Client: The target is glutathione S-transferase TCHQD from Arabidopsis thaliana: MQLYHHPYSIDSQRVRLALEEKGIDYTSYHVNPITGKHMDPSFFRMNPNAKLPVFRNGSHIILDTIEIIEYLERIAEVSSGIEDATFNREVVEWMRKIREWESKLFTLAHIPDNRRLYVSKFLRMVVIARMAESPDLASAYHRKLREAYDTEDKLKDPGALRRSKDHLLRLLDEVETKLEGTTYLAGNEFSMADVMLIPVLARLSLLDLEEEYISSRKNLAEYWALVRRRPSYKKVIGRYFNGWRKYATLVKTWMFVRVRSLLRKY

The starting nanobody, numbered sequentially along its chain, is: QVQLQESGGGLVQPGGSLRLSCAASGFTFSSYAMSWVRQAPGEGREWVSSISGSGGSTYYADSVKGRFTIARDNVKNTLYLLMDSLKSDDTAVYYCARDFRYSGSYDEYFDYWGQGTQVTVSS

The two are predicted to dock like this:
Amino acid sequence: MQLYHHPYSIDSQRVRLALEEKGIDYTSYHVNPITGKHMDPSFFRMNPNAKLPVFRNGSHIILDTIEIIEYLERIAEVSSGIEDATFNREVVEWMRKIREWESKLFTLAHIPDNRRLYVSKFLRMVVIARMAESPDLASAYHRKLREAYDTEDKLKDPGALRRSKDHLLRLLDEVETKLEGTTYLAGNEFSMADVMLIPVLARLSLLDLEEEYISSRKNLAEYWALVRRRPSYKKVIGRYFNGWRKYATLVKTWMFVRVRSLLRKY
Amino acid sequence: QVQLQESGGGLVQPGGSLRLSCAASGFTFSSYAMSWVRQAPGEGREWVSSISGSGGSTYYADSVKGRFTIARDNVKNTLYLLMDSLKSDDTAVYYCARDFRYSGSYDEYFDYWGQGTQVTVSS
């Protein structure tokens, strides 16, 4: 089993948490989306939406986070011969509800405009170069270019940003209420619903927003402290949010983007 | 409300082909796995095939593997079953179902069902 991902991608973290909690071995391949490597023609042919993560098991290529988790549940049931009762209707409903929150718009709104626009311009130039290099993929690259412009338009719309924040607040309020009665999101046992939620909380921590969104909610704050003690969290998220790894990744990514822009080699 | 409506059933000779359709409404079609289930006269329901919400993964019962093809069009909100090399044993009412868990044969996870369409294979 192979996973193409980036350690700071929410959906990558979701799939890696699922793999670790199920004890499934996999080969990890890092693909940094800020450098535009996910737009390379060979990767793009396998993944025409240019989204992370990409899961591969032999001839099976699965691109959707929930579909990957559903696949992992199926193979776990086959190997054990026992249906996992913790993967039930409530869990799947939570997973879908949590996915509906648009983390990309929210994240980009908390990045300084000059830095964001510089990276956005770089990525658009990469897409344009790839369209010229691979005419057979041009329509798919054109779709990605349109998506980039649509995202920039949403960032200029204060109403869109407010709706994204309000959506997150409603989601976290629902989670707060649920955690009054249960240890984990979908009951007293850890489930794939928690796997979907934990990277959202980790993103808020990465953006220095814990006080506003997490600490203000008693049950959510206790939950956040609890789930960070899990070995899966420490390996998938905790390792990458502290110390030199975070700093080194930022410096490498920025140097790559700046050098490629200066050389006009996209 | 969730609605599923099958069509395309009918009478066909052995070795023939048929394409079933299931029009879906009342939910975000692309977010849900879908399944085909059939019921022969006097028998229980038999799972036939499943497809993931994106259409990227498909599964088939051994009895239809290599002869049937499941597909979906997420723009038209329609599920398809292309049936080739039909046999008299394929005679049944065919139902489309929303597979909430993408579980395949676990019909307790089929939360919404269509009315069914009759397929009859006879010489």
């Amino acid at each position: 089993m192979q996973l193409y991902h980036h350690p700071y991608s929410i959906d990558s973290q979701r799939v890696r948490l699922a793999l670790e909690e199920k004890g499934i071995d996999y080969t990890s391949y890092h693909v940094n989306p800020i450098t535009g490597k996910h737009m390379d023609p060979s990767f793009f042919r396998m993944n025409p939406n240019a989204k992370l993560p990409v899961f591969r098991n032999g001839s099976h290529i699965i691109l959707d986070t929930i579909e990957i988790i559903e696949y992992l549940e199926r193979i776990a049931e086959v190997s054990s011969g026992i249906e996992d009762a913790t993967f039930n209707r409530e869990v799947v409903e939570w997973m879908r509800k949590i996915r509906e929150w648009e983390s990309k718009l929210f994240t980009l709104a908390h990045i300084p405009d000059n830095r964001r626009l510089y990276v956005s311009k770089f990525l658009r130039m990469v897409v344009i170069a790839r369209m010229a290099e691979s005419p057979d993929l041009a329509s798919a690259y054109h779709r990605k270019l349109r998506e980039a412009y649509d995202t920039e338009d949403k960032l200029k719309d204060p109403g869109a940003l407010r709706r994204s924040k309000d959506h997150l607040l409603r989601l976290l309020d629902e989670v707060e209420t649920k955690l009054e009665g249960t240890t984990y999101l979908a009951g007293n046992e850890f489930s794939m619903a928690d796997v979907m939620l934990i990277p959202v909380l980790a993103r808020l921590s990465l953006l220095d927003l814990e006080e506003e969104y997490i600490s203000s909610r008693k049950n959510l704050a206790e939950y956040w402290a609890l789930v960070r003690r899990r070995p899966s969290y420490k390996k998938v998220i905790g390792r990458y949010f502290n110390g030199w790894r975070k700093y080194a990744t930022l410096v490498k990514t920025w140097m790559f983007v700046r050098v490629r822009s200066l050389l006009r080699k996209y | 409300q969730v609605q599923l409506q099958e069509s395309g059933g009918g009478l066909v000779q052995p070795g023939g082909s048929l394409r079933l359709s299931c029009a879906a409404s009342g939910f975000t079609f692309s977010s849900y796995a879908m399944s085909w289930v059939r019921q022969a006269p006097g028998e229980g329901r038999e799972w036939v095939s499943s497809i993931s919400g994106s259409g990227g993964s498909t599964y088939y019962a051994d009895s239809v593997k290599g002869r049937f093809t499941i597909a979906r069009d997420n723009v038209k909100n329609t599920l398809y079953l292309l049936m080739d090399s039909l046999k008299s044993d394929d005679t049944a009412v065919y139902y489309c179902a929303r597979d909430f868990r993408y579980s395949g044969s676990y019909d307790e996870y089929f939360d919404y069902w269509g009315q069914g369409t009759q397929v009859t294979v006879s010489s």

Consultant: The structures here are modeled, and every effect on binding is a prediction rather than a measurement.

Client: The first mutant changes the binder's Ser103 to Ile in CDR3. The starting design has no reliable placement on the target, so the serine's contacts are unknown. Would the modeled complex be more or less stable?

Consultant: About the same, with equally poor predicted binding. A branched, hydrophobic side chain here is not enough to settle the nanobody, so the starting sequence remains the working design.

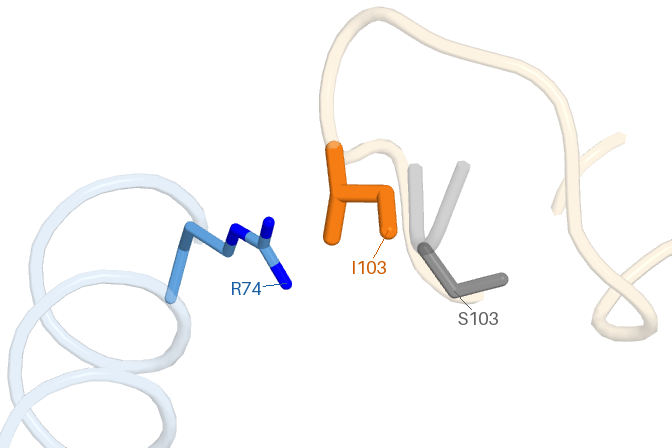
Ser103 to Ile with target Arg74, showing the old side chain in gray, the new one in orange and the target in blue. Only one of the repeated predictions is pictured each time, with dashes for its possible hydrogen bonds; only those that persist from model to model count as bonds in the text.

Client: If Phe100 to Tyr and Tyr109 to Trp were made, both in CDR3 and without known contacts, would predicted binding suffer?

Consultant: No, it would hold at the same poor level. Adding a hydroxyl to one ring and enlarging the other still leaves the placement uncertain. Neither edit is kept.

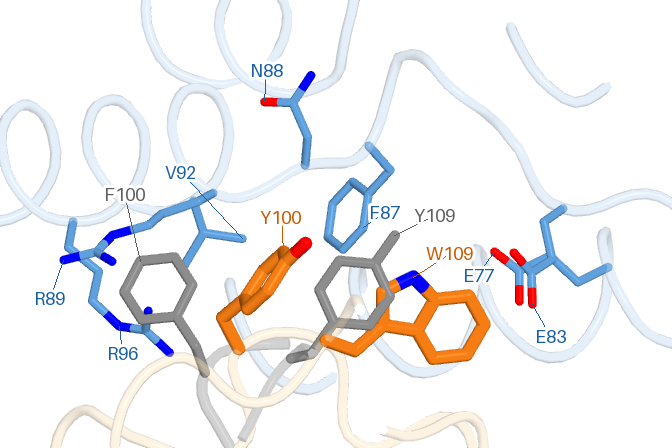
Phe100 to Tyr and Tyr109 to Trp, with target Glu77, Glu83, Phe87, Arg89 and Arg96.

Client: True or false: Gly56 to Ser and Ser57 to Tyr in CDR2, plus Phe100 to Tyr, all without known contacts, make a weaker predicted binder.

Consultant: False; the prediction is just as poor as before. No convincing binding arrangement emerges, and the working design is unchanged.

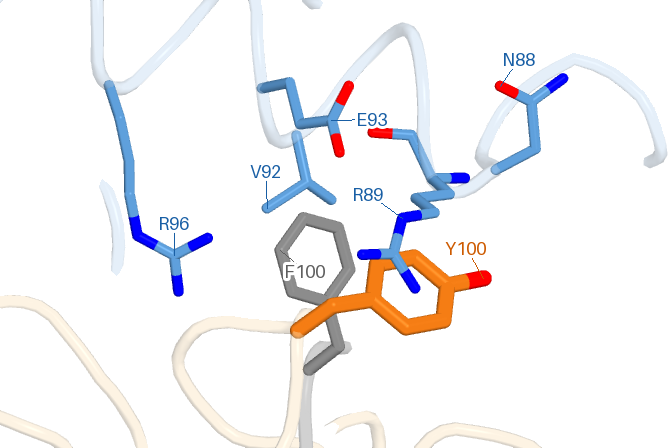
Phe100 to Tyr, with target Asn88, Arg89, Val92, Glu93 and Arg96.

Client: If Phe100 to Trp went into that still unplaced binder, would the complex be more or less stable?

Consultant: Far more stable, by prediction, and this becomes the working design. Trp100 rests against the target's loop residue Asn88 and helical Arg89 and Val92, while its backbone hydrogen-bonds to target Arg96. The larger indole probably covers the valine and the arginine's hydrocarbon stem better than a phenyl ring can.

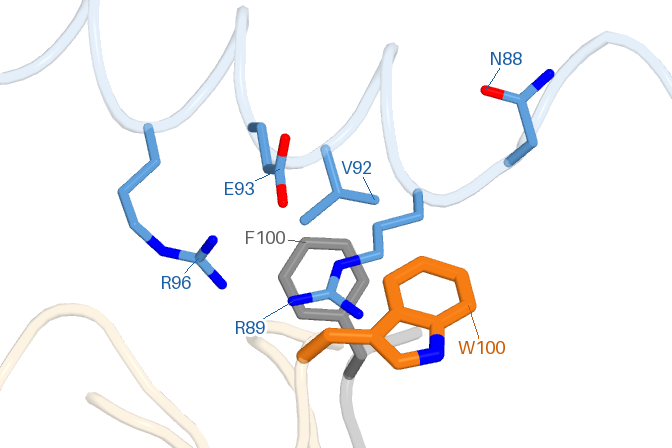
Phe100 to Trp, with target Asn88, Arg89, Val92, Glu93 and Arg96.

Client: Binder Ser103 now touches target Glu67 and Glu70, hydrogen-bonding to the latter through both backbone and side chain. Would binding suffer with Trp100 to Tyr and Ser103 to Thr?

Consultant: Yes, predicted binding would suffer badly, so both are dropped. The nanobody no longer has a defined position. Tyrosine offers less packing surface, and threonine's methyl might crowd target Glu70, but their effects cannot be separated.

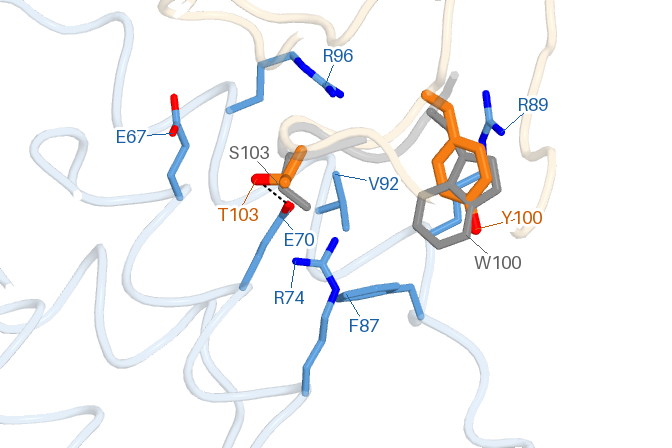
Trp100 to Tyr and Ser103 to Thr, with target Glu67, Glu70, Arg89, Val92 and Arg96.

Client: Binder Gly53 in CDR2 has no lasting contact, while Trp100 covers the patch around target Val92. True or false: Gly53 to Ser with Trp100 to Tyr weakens predicted binding.

Consultant: True, it is expected to be much weaker, and the working design stays. The placement is uncertain again, suggesting that this interface leans heavily on the indole.

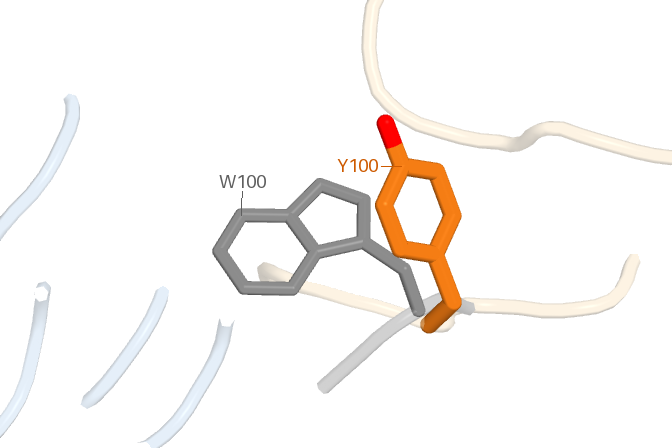
Trp100 to Tyr, with the old binder overlaid on the new pose and no target residue near enough to draw.

Client: Binder Ser57 grazes target Glu67. In CDR3, Ser105 grazes target Arg74 and Tyr106 has no steady partner. Would Ser57 to Ile, Ser105 to Tyr and Tyr106 to Trp make the complex more or less stable?

Consultant: Less stable in the prediction, so none is kept. All three add bulk, but without a trustworthy placement, the contacts cannot show which is responsible.

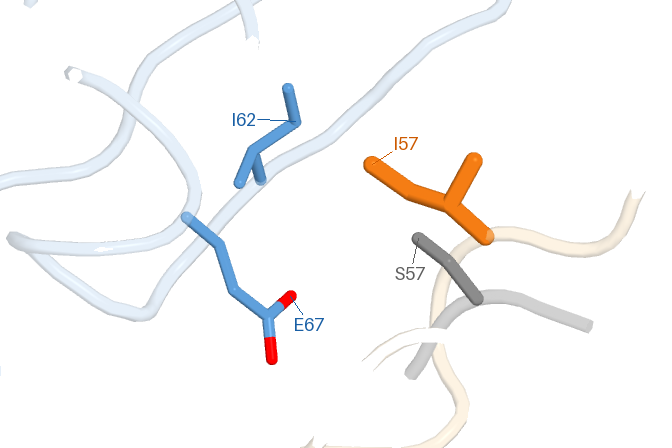
Ser57 to Ile, with target Ile62 and Glu67.

Client: Asp107 and Glu108 in CDR3 make no regular target contact. If Asp107 to Lys and Glu108 to Pro accompanied Trp100 to Tyr at the target's Val92 patch, would binding suffer?

Consultant: Yes, the predicted loss is large, and the edits are discarded. No dependable interface remains. Losing the indole is a plausible cause, though the charge reversal and the stiff proline could contribute.

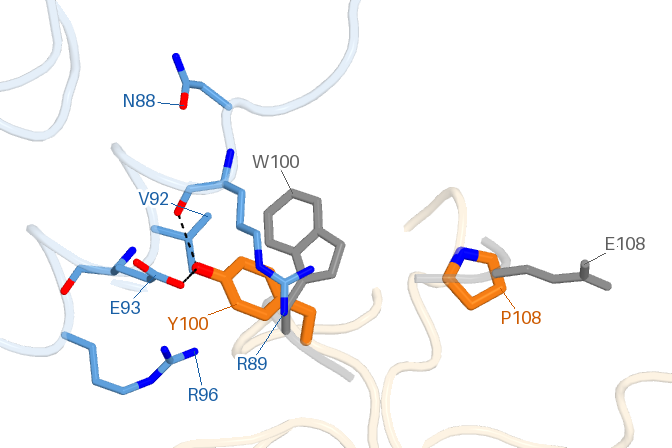
Trp100 to Tyr and Glu108 to Pro, with target Asn88, Arg89, Val92 and Arg96.

Client: Take Gly53 to Ser, Trp100 to Tyr and Ser105 to Trp. The glycine has no partner, the tryptophan covers target Val92, and the serine brushes target Arg74. True or false: this makes a weaker binder.

Consultant: False, it is predicted to bind more strongly and becomes the working design. Ser53 hydrogen-bonds to target Glu67 through backbone and side chain. Tyr100 keeps the contacts with target Arg89, Val92 and Arg96 and hydrogen-bonds to the backbone of target Phe87. Trp105 lies against target Tyr71 and Arg74. Elsewhere, binder Arg101 loses both a salt bridge to target Glu70 and a close approach to the like-charged Arg74.

Only Trp105 distinguishes this mutant from the earlier Gly53 to Ser and Trp100 to Tyr pair. It likely supplies a second anchor that makes tyrosine tolerable at 100.

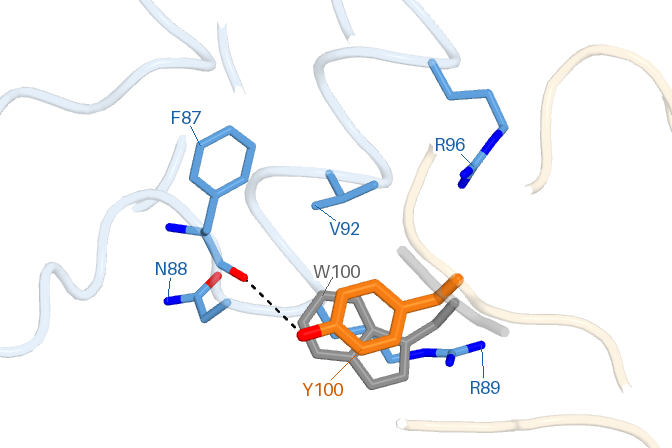
Trp100 to Tyr, with target Phe87, Asn88, Arg89, Val92 and Arg96.

Client: Tyr102 in CDR3 sits against target Ile66 and Arg96, its backbone bonded to Glu70. With Tyr102 to Trp, plus Ser53 to Gly and Trp105 to Ser at the contacts just described, would the complex be more or less stable?

Consultant: Far less stable, as modeled, so the working design stands. The binder loses its defined position. The reversions probably leave Tyr100 unsupported, which makes Trp102 hard to judge.

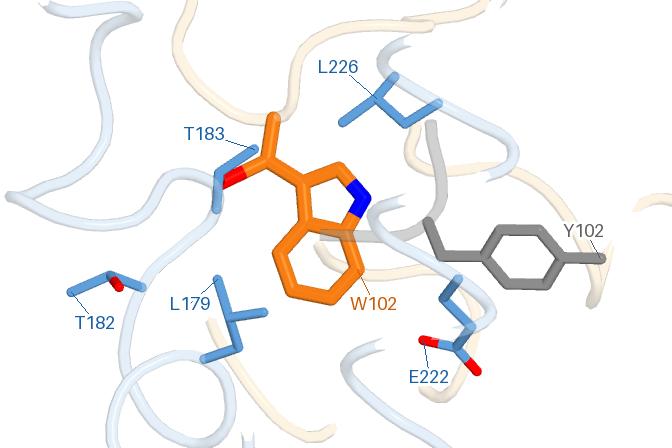
Tyr102 to Trp, with the old binder overlaid on the new pose and target Leu179, Thr182, Thr183, Glu222 and Leu226.

Client: Ser31 in CDR1 touches target Arg96 and makes a backbone hydrogen bond to it. Would binding suffer with Ser31 to Arg, alongside the same Ser53 to Gly and Trp105 to Ser?

Consultant: Yes, severely in the prediction, and nothing is carried forward. There is no reliable placement. Arg31 might repel target Arg96, but the two reversions could explain the loss by themselves.

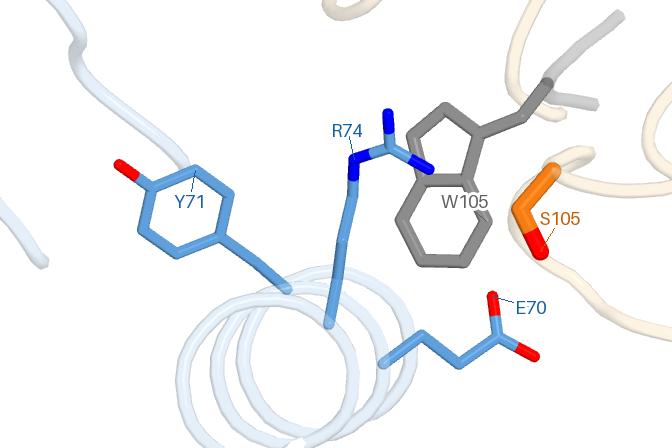
Trp105 to Ser, with target Glu70, Tyr71 and Arg74.

Client: Binder Tyr100 contacts target Phe87, Arg89, Val92 and Arg96, while binder Tyr106 just reaches target Arg74. True or false: Tyr100 to Trp with Tyr106 to Trp weakens binding.

Consultant: False, predicted binding strengthens, and both join the working design. Trp100 trades the hydrogen bond to target Phe87 for packing against Asn88, and Trp106 only skims target Glu70. Broader coverage at 100 fits the earlier results, although either edit could be helping.

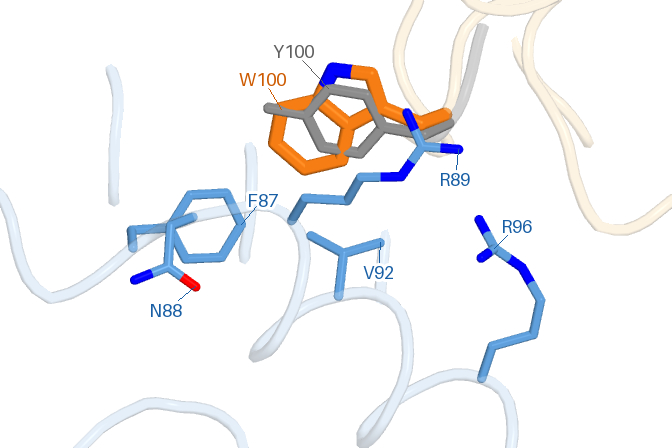
Tyr100 to Trp, with target Phe87, Asn88, Arg89, Val92 and Arg96.

Client: Alongside Trp100, binder Tyr102 now presses on target Ile66, Val92 and Arg96, and binder Trp105 on target Glu70, Tyr71 and Arg74. Would Trp100 to Tyr, Tyr102 to Pro and Trp105 to Ala leave the complex more or less stable?

Consultant: The computed complex is much less stable, so they are rejected. Its arrangement becomes uncertain, probably because three packing side chains shrink together. Proline also lacks the amide hydrogen that may form the backbone bond from position 102 to target Glu70.

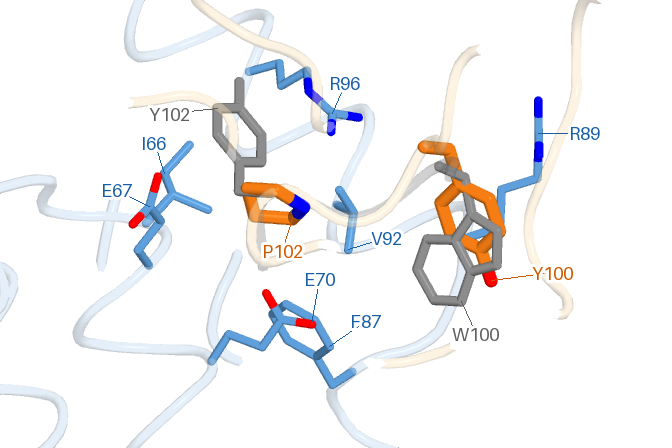
Tyr102 to Pro and Trp100 to Tyr, with target Ile66, Glu70, Arg89, Val92 and Arg96.

Client: Consider Ser53 to His with, in CDR3, Arg98 to Tyr, Ser103 to Lys, Tyr109 to Asp and Asp111 to Tyr. The serines hydrogen-bond to target Glu67 and Glu70. Binder Arg98 lies near target Arg89, binder Asp111 forms a salt bridge with it, and Tyr109 has no steady partner. Would binding suffer?

Consultant: Yes, a steep drop is predicted, and the working design is retained. The mutant has no settled position. Bulky replacements for the serines and the lost salt bridge are plausible causes, but none is isolated.

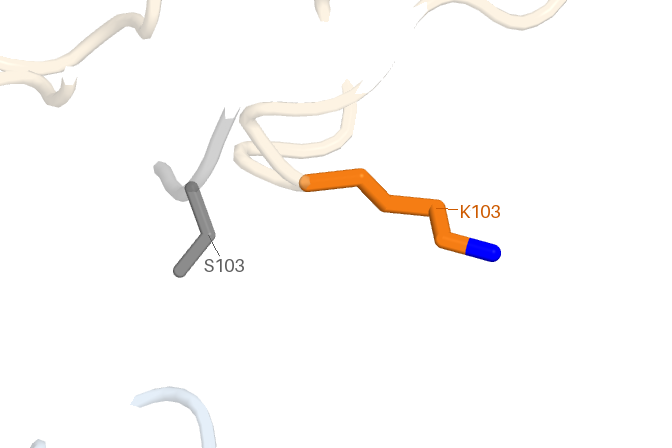
Ser103 to Lys, with the old binder overlaid on the new pose and no target residue near enough to draw.

Client: Next come Ser35 to Asn in CDR1 and Trp105 to Tyr, Asp107 to Lys, Glu108 to Pro and Tyr112 to Ser in CDR3. Only Trp105 has steady contacts, with target Glu70, Tyr71 and Arg74. True or false: binding weakens.

Consultant: False, it is predicted to be slightly stronger, and all five are kept. Tyr105 lies against target Arg74 and hydrogen-bonds to it, while Lys107 forms salt bridges with target Glu77 and Glu83. The other three make no lasting contact. Better charge matching may help, though the credit cannot be assigned.

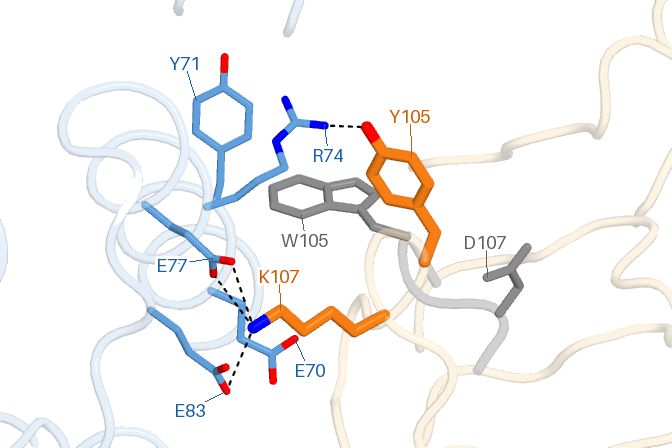
Trp105 to Tyr and Asp107 to Lys, with target Glu70, Tyr71, Arg74, Glu77 and Glu83.

Client: Binder Gly56 has no regular partner. If Gly56 to Tyr went in, would the complex be more or less stable?

Consultant: About equally stable, by prediction, so glycine stays. Tyr56 hydrogen-bonds to target Asn49 and touches Leu63, but these extra contacts apparently bring little net benefit.

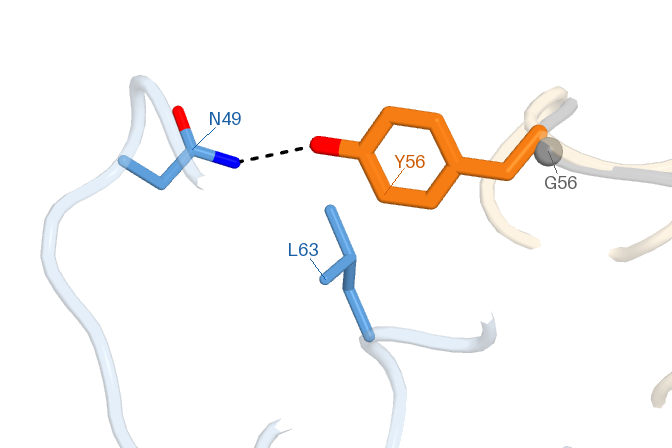
Gly56 to Tyr, with target Asn49 and Leu63.

Client: Binder Ser103 currently holds target Glu70 through a backbone hydrogen bond. If Ser103 to Asn were made, would binding suffer?

Consultant: Yes, predicted binding would suffer, so serine stays. Asn103 keeps that bond and touches target Glu67. Binder Tyr102 gains a hydrogen bond to target Arg96, while binder Asp111 stops packing against target Arg89. These contacts do not clearly explain the loss; the smaller serine may simply fit better.

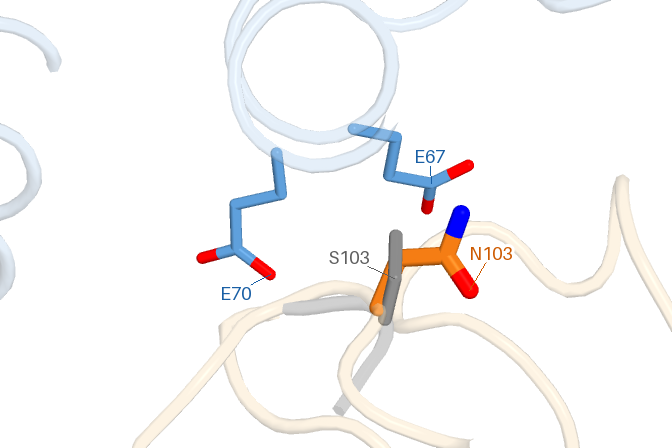
Ser103 to Asn, with target Glu67 and Glu70.

Client: Binder Tyr109 now hydrogen-bonds to target Glu83, and binder Gly56 still has no partner. True or false: Gly56 to Tyr with Tyr109 to Glu makes a weaker binder.

Consultant: False, modeled binding improves, and both enter the working design. Tyr56 rests on target Leu63, while Glu109 has no steady contact. Since Tyr56 alone changes little, the gain points to Glu109, at least in this pairing. The effect may be indirect: binder Arg98 no longer sits close to the like-charged target Arg89, though binder Asp111 also loses its packing there.

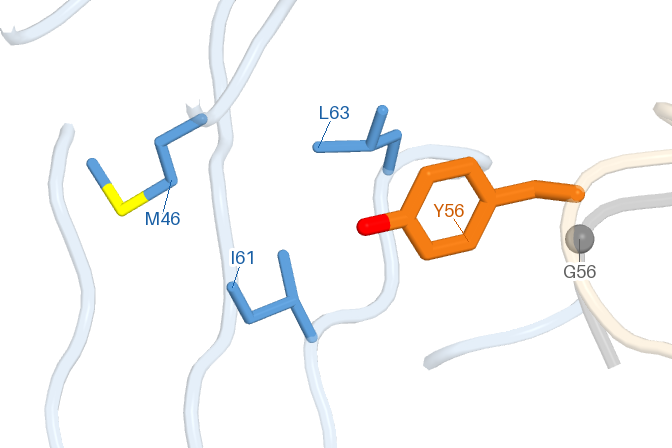
Gly56 to Tyr, with target Met46, Ile61 and Leu63.

Client: Thr28 in CDR1 grazes target Glu100, binder Tyr56 touches target Leu63, and Gly104 in CDR3 skims target Glu70. Would Thr28 to Lys, Tyr56 to Gly and Gly104 to Asn make the complex more or less stable?

Consultant: More stable in the prediction, and all three are kept. Lys28 only brushes target Glu100, and the other two lack steady contacts. Binder Ser103 and Tyr105 gain contacts with target Glu70, although Tyr105 loses a hydrogen bond to target Arg74 and Lys107 its salt bridge to target Glu83. Charge attraction at 28 or a reshaped CDR3 might be responsible.

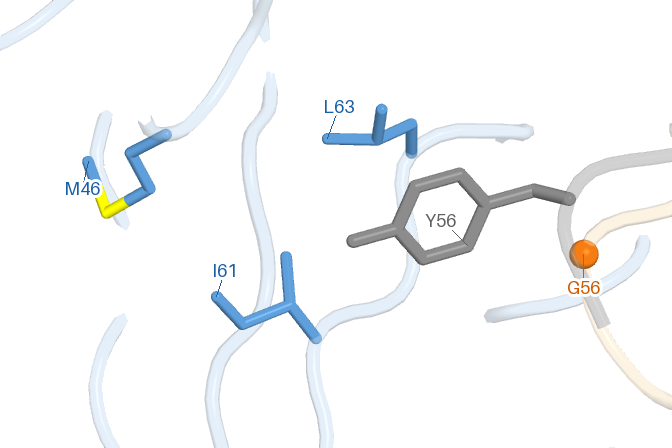
Tyr56 to Gly, with target Met46, Ile61 and Leu63.

Client: Which design is best overall?

Consultant: That last mutant, predicted to bind far better than the start and with a confidently modeled interface: QVQLQESGGGLVQPGGSLRLSCAASGFKFSSYAMNWVRQAPGEGREWVSSISSSGGSTYYADSVKGRFTIARDNVKNTLYLLMDSLKSDDTAVYYCARDWRYSNYWKPEFDSWGQGTQVTVSS

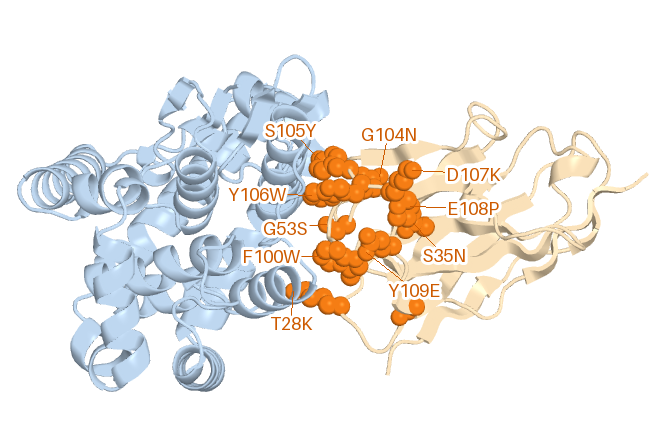
The whole final complex, with the target pale blue, the binder pale orange and side chains that differ from the start as orange spheres.

Client: What does this target want from a binder?

Consultant: The predictions favor an aromatic CDR3 spread over a mostly helical surface. Tryptophan at 100 covers target Asn88, Arg89 and Val92, and tyrosine at 102 meets target Ile66, Val92 and Arg96. Tyrosine or tryptophan at 105 suits target Tyr71 and Arg74. In the final design, Trp106 lies against target Glu70, Glu73, Arg74 and Phe87 and hydrogen-bonds to Glu77.

Small hydrogen-bonding side chains serve the central glutamates: binder Ser52, Ser53 and Ser54 hold target Glu67, and binder Ser103 holds target Glu70. Ser31 and Tyr32 in CDR1 engage target Arg96.

The predictions argue against enlarging Ser103, shrinking several aromatic anchors together, or using tyrosine at 100 without a large ring at 105. Extra bulk at 56 appears dispensable.